The target was a DUF3795 domain-containing protein from Spirochaetota.

Target sequence: MNLEGKRDAYCGLYCGACPVFIQTAAAVADGKSDFSNPEGFCLGCKSSVVSGWCAECTLKSCAKAKGYDTCADCADYPCEPMKGFIEAGDWPYHIETPYNIALIKKEGKAAWMNHQKERWSCPGCGTAQDWYAKTCASCGKDQRGYEKKV

Starting minibinder sequence: QKMTDKQLKRRLRFLEREMKKNGGGLNVPPFYLLMMVKIFEKRKDKLSKKERKVLKKLKKRAKKLQ

All structures and outcomes here were computed predictions, and none was tested experimentally.

## Mutant 1: E18D

E18D, in the binder's first helix, scored below the starting design, which remained the current lead. E18 had made no consistent contact with the target, yet with the shorter aspartate the binder could not be placed reliably. The contacts did not explain the loss.

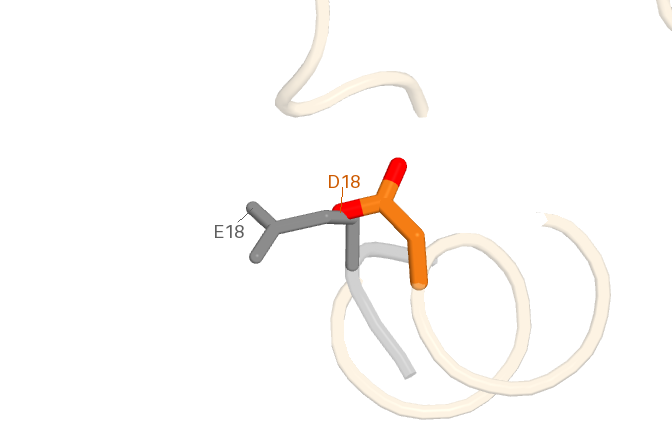
E18D, with the old side chain gray and the new one orange; target residues, blue in close-ups, are too distant to appear here. Dashes in these pictures mark polar contacts in a single prediction; only those that persist from model to model count as bonds in the text.

## Mutant 2: F31T

F31T, early in the second helix, was strongly disfavored by the calculation. The ring had rested against target P19, V20 and Y132, while its backbone hydrogen-bonded to target Q23. The mutant gave no dependable complex, probably because a small, polar threonine could not cover this hydrophobic patch.

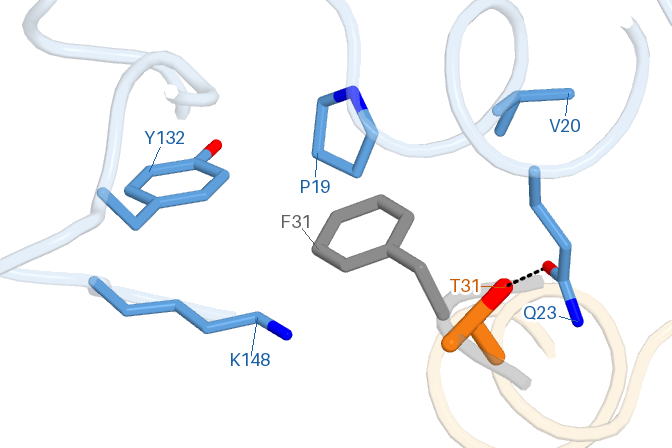
F31T with target P19, V20, Q23, Y132 and K148.

## Mutant 3: P30R

P30R was predicted to impair binding. P30 had opened the second helix, lying against target Q23, and arginine left the binder's placement uncertain. Proline often suits the start of a helix, so its rigidity may have mattered as much as its contact.

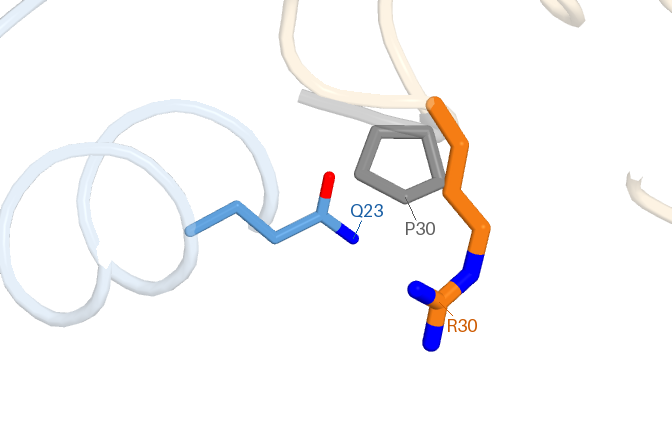
P30R beside target Q23.

## Mutant 4: Y32H

Y32H, in the second helix, scored far below the current lead. The tyrosine had lain against target G40, where the lack of a side chain lets a ring approach the backbone. Histidine gave no reliable binding mode, perhaps because it lacked the reach of tyrosine and its hydroxyl.

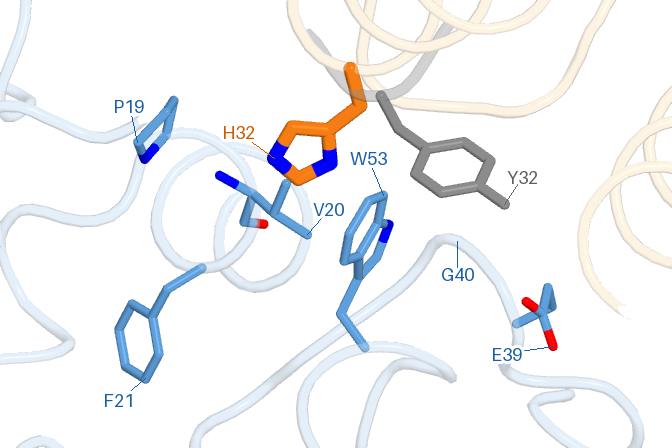
Y32H overlaid on the earlier pose, with target P19, V20, F21, E39, G40 and W53.

## Mutant 5: R11S

The first-helix replacement R11S was expected to reduce affinity sharply. R11 had formed salt bridges with target E39 and E56 and a hydrogen bond to the backbone of target G52. Serine, short and neutral, presumably could not span these partners, and the modelled complex became uncertain.

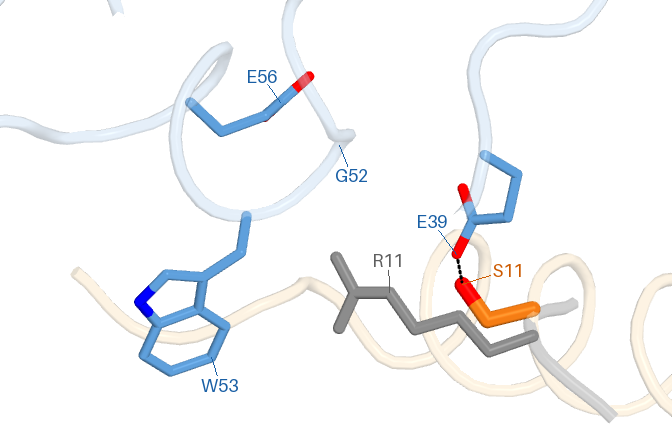
R11S with target E39, G52, W53 and E56.

## Mutant 6: M35Y

By the score, M35Y was far inferior. From the second helix, M35 had nestled against target W53 and W91, whereas the mutant could not be positioned with confidence. A flexible methionine may have fitted these tryptophans in a way that a rigid, bulkier ring could not.

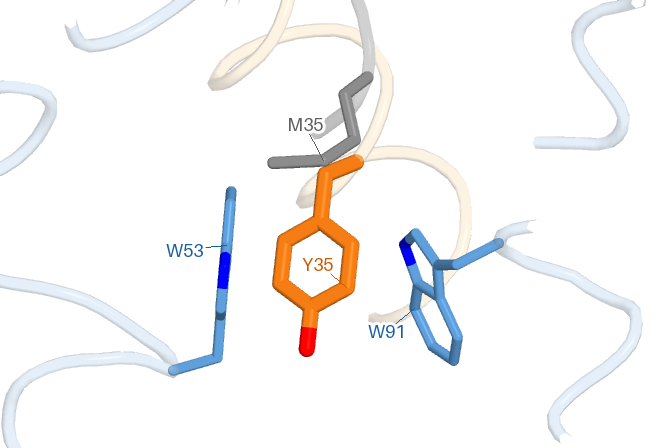
M35Y with target W53 and W91.

## Mutant 7: K38F

K38F, further along the second helix, scored above the starting design and became the current lead. Lysine had touched target V150 and hydrogen-bonded to its backbone. Phenylalanine gave up that bond but lay against target D90, W91, K149 and V150, and this broader packing probably outweighed the loss.

Elsewhere, binder Y32 gained a hydrogen bond to target E39, and binder K42 a salt bridge to target D90. Binder R10 lost its bridge to target E39, and binder F14 its contacts with target N37 and G40.

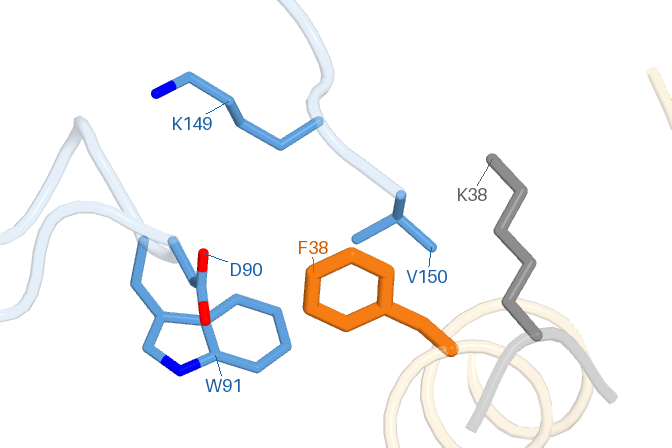
K38F with target D90, W91, K149 and V150.

## Mutant 8: F14E

The calculation favored F14E, in the first helix, and it was carried forward with K38F. Both side chains touched target E39, and glutamate put a like charge beside it, so the local chemistry did not explain the gain. New contacts elsewhere may have contributed: binder L15, V28 and P29 met target E39, G40 and V20, respectively.

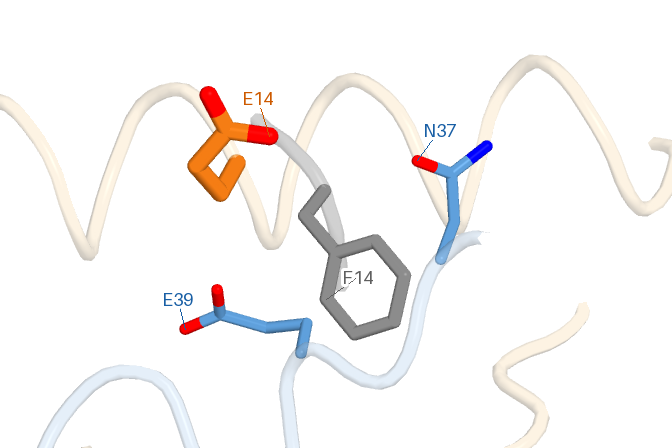
F14E with target N37 and E39.

## Mutant 9: R11K

R11K scored far below the current lead. Arginine had bridged target E39 and E56 while touching target G52, and lysine yielded no trustworthy pose despite keeping the charge. Together with R11S, this suggested that the site needed arginine's long, forked side chain to engage both carboxylates.

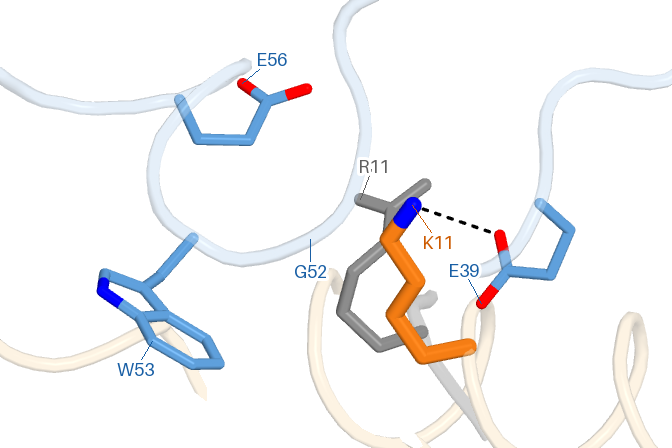
R11K with target E39, G52, W53 and E56.

## Mutant 10: F38R

F38R was inferior by the score. Of the ring's partners, target D90, W91, K149 and V150, arginine kept only V150, adding a hydrogen bond to its backbone. Binder P29 also lost target V20. The polar bond seemed a poor exchange for broad packing.

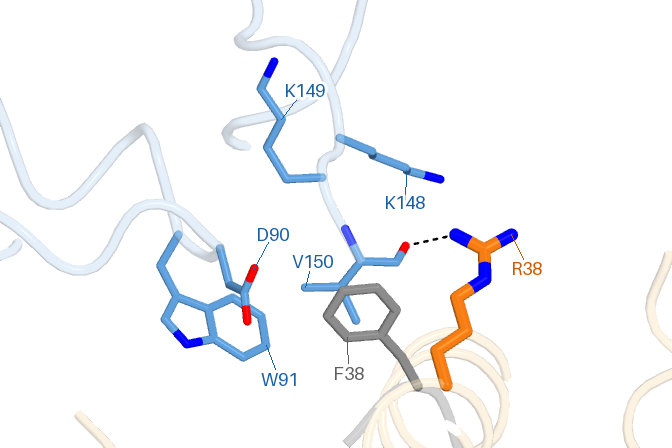
F38R with target D90, W91, K148, K149 and V150.

## Mutant 11: N27T

N27T, in the loop between the helices, was predicted to impair binding severely. N27 had only grazed target K32 and F41, too little to explain why the mutant lacked a reliable pose. Possibly the loop needed a backbone conformation open to asparagine but difficult for a beta-branched threonine.

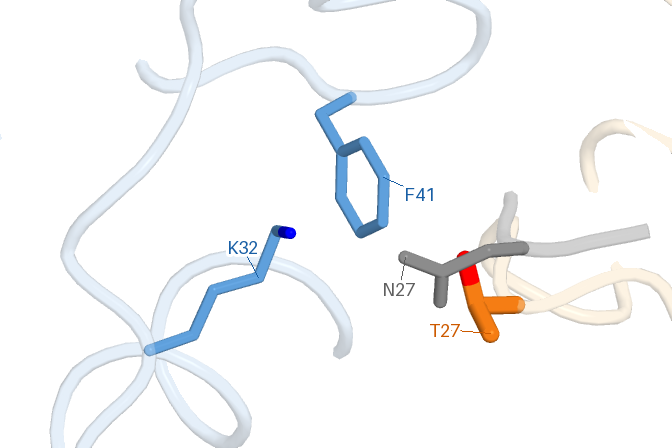
N27T with target K32 and F41.

## Mutant 12: Y32E

The calculation heavily disfavored Y32E. In the current lead, Y32 lay against target V20, E39, G40, S51 and W53, hydrogen-bonding to E39 and the W53 backbone. Glutamate left the complex poorly defined, plausibly because it removed the ring and brought negative charge into a snug site beside target E39.

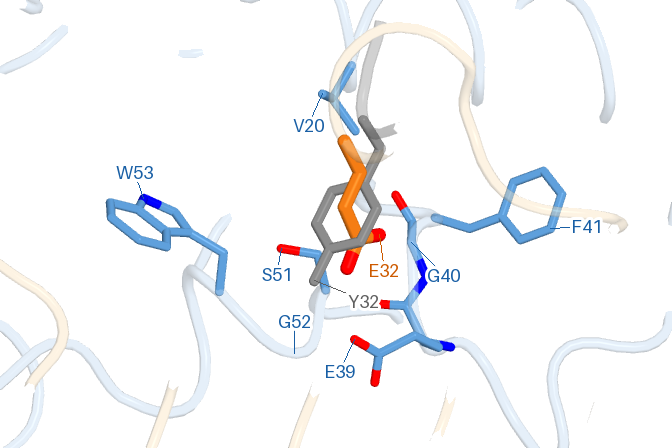
Y32E overlaid on the earlier pose, with target residues including V20, E39, G40, S51 and W53.

## Mutant 13: F38K

F38K, which restored the starting residue, was expected to reduce affinity. Lysine touched only target V150, giving up D90, W91 and K149, and binder P29 again lost target V20. The apparent advantage of the ring therefore held with F14E present.

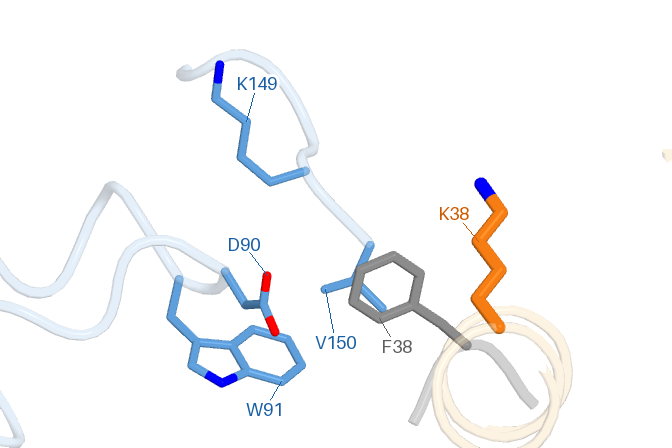
F38K with target D90, W91, K149 and V150.

## Mutant 14: P29A

The loop replacement P29A was far superior by the score and joined F14E+K38F in the current lead. Proline had touched target V20, Q23, G40 and F41. Alanine kept the V20 and F41 packing and made a backbone-to-backbone hydrogen bond with G40. Proline has no amide hydrogen to donate, so supplying one was a likely source of the gain. Binder R11, N27 and P30 also picked up packing against target E39, F41 and Q23, respectively.

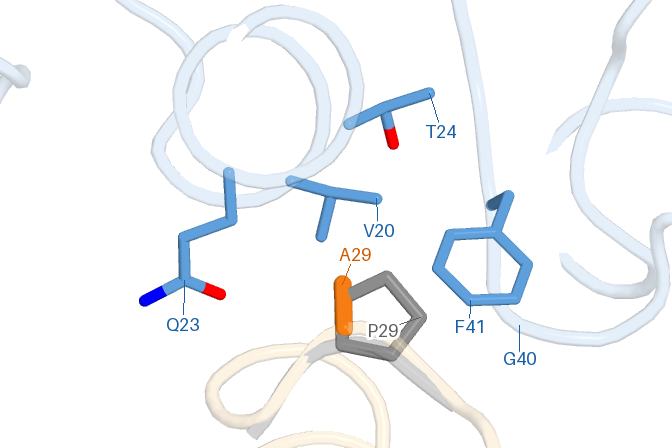
P29A with target V20, Q23, T24, G40 and F41.

## Mutant 15: P30L

P30L scored far below the current lead. Proline had rested on target Q23, and with leucine the binder had no dependable placement. Since neither a charged nor a hydrophobic replacement was tolerated, proline's compact ring and constrained backbone probably mattered here.

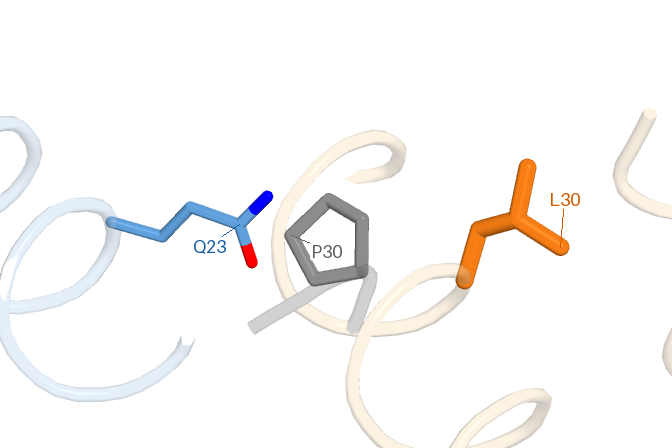
P30L overlaid on the earlier pose, beside target Q23.

## Mutant 16: Y32F

Y32F was expected to reduce affinity greatly. Phenylalanine still touched target E39, G40 and S51, but lost the hydrogen bonds to the E39 side chain and the E39 and W53 backbones. Neither it nor binder M36 retained packing against target W53, although binder R11 gained a hydrogen bond to the target G52 backbone. This pointed to the hydroxyl as a key anchor.

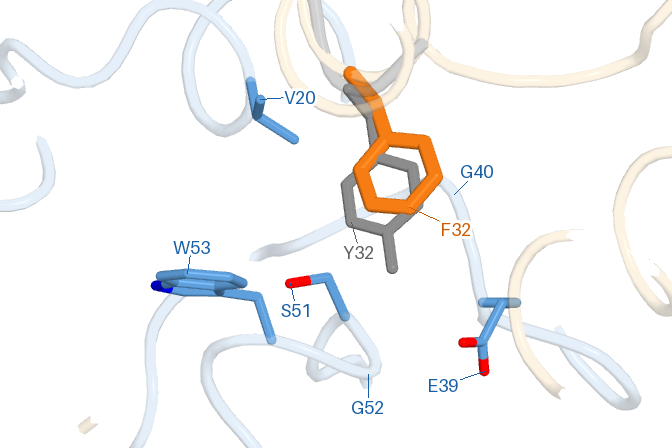
Y32F with target V20, E39, G40, S51, G52 and W53.

## Mutant 17: E18D

E18D, now made on the F14E+P29A+K38F background, was disfavored by the calculation. Here E18 had hydrogen-bonded to target N37, while aspartate found no lasting partner. Binder Y32 also lost its hydrogen bonds to target E39 and W53, though binder Q1 met target F85 and binder R11 bonded to the target G52 backbone. Shorter reach may have contributed, but E18D had also scored lower before the N37 bond existed.

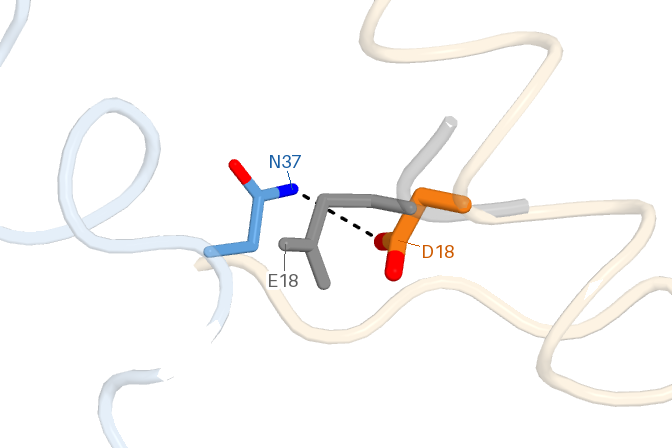
E18D beside target N37.

## What this target wants from a binder

The best design overall was F14E+P29A+K38F, which scored far above the start and had a confidently predicted interface.

Final sequence: QKMTDKQLKRRLRELEREMKKNGGGLNVAPFYLLMMVFIFEKRKDKLSKKERKVLKKLKKRAKKLQ

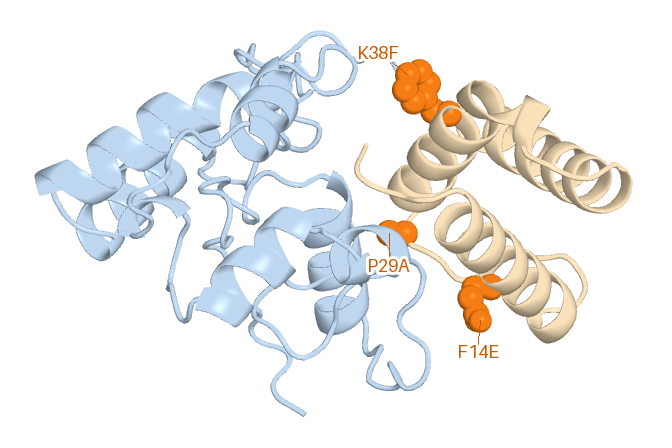
The final complex, with the target pale blue, the binder pale orange and the side chains of F14E+P29A+K38F as orange spheres.

In the binder's first helix, the predictions favored arginine at 11 to bridge target E39 and E56, and glutamate at 18, within reach of target N37. Glutamate was preferred to phenylalanine at 14, for unclear reasons. Around the loop, they favored asparagine at 27, alanine at 29 with its backbone free to bond to target G40, and proline at 30.

In the second helix, they favored phenylalanine at 31 against target P19, V20 and Y132, and tyrosine at 32 to hydrogen-bond with target E39 and W53. A flexible methionine at 35 suited target W53 and W91, and an aromatic ring at 38 covered target D90, W91, K149 and V150.

The predictions argued against shortening binder residues 11, 18 or 31, replacing P30, or placing tyrosine at 35 or a basic side chain at 38. Even the conservative-looking R11K, N27T and Y32F carried large predicted penalties.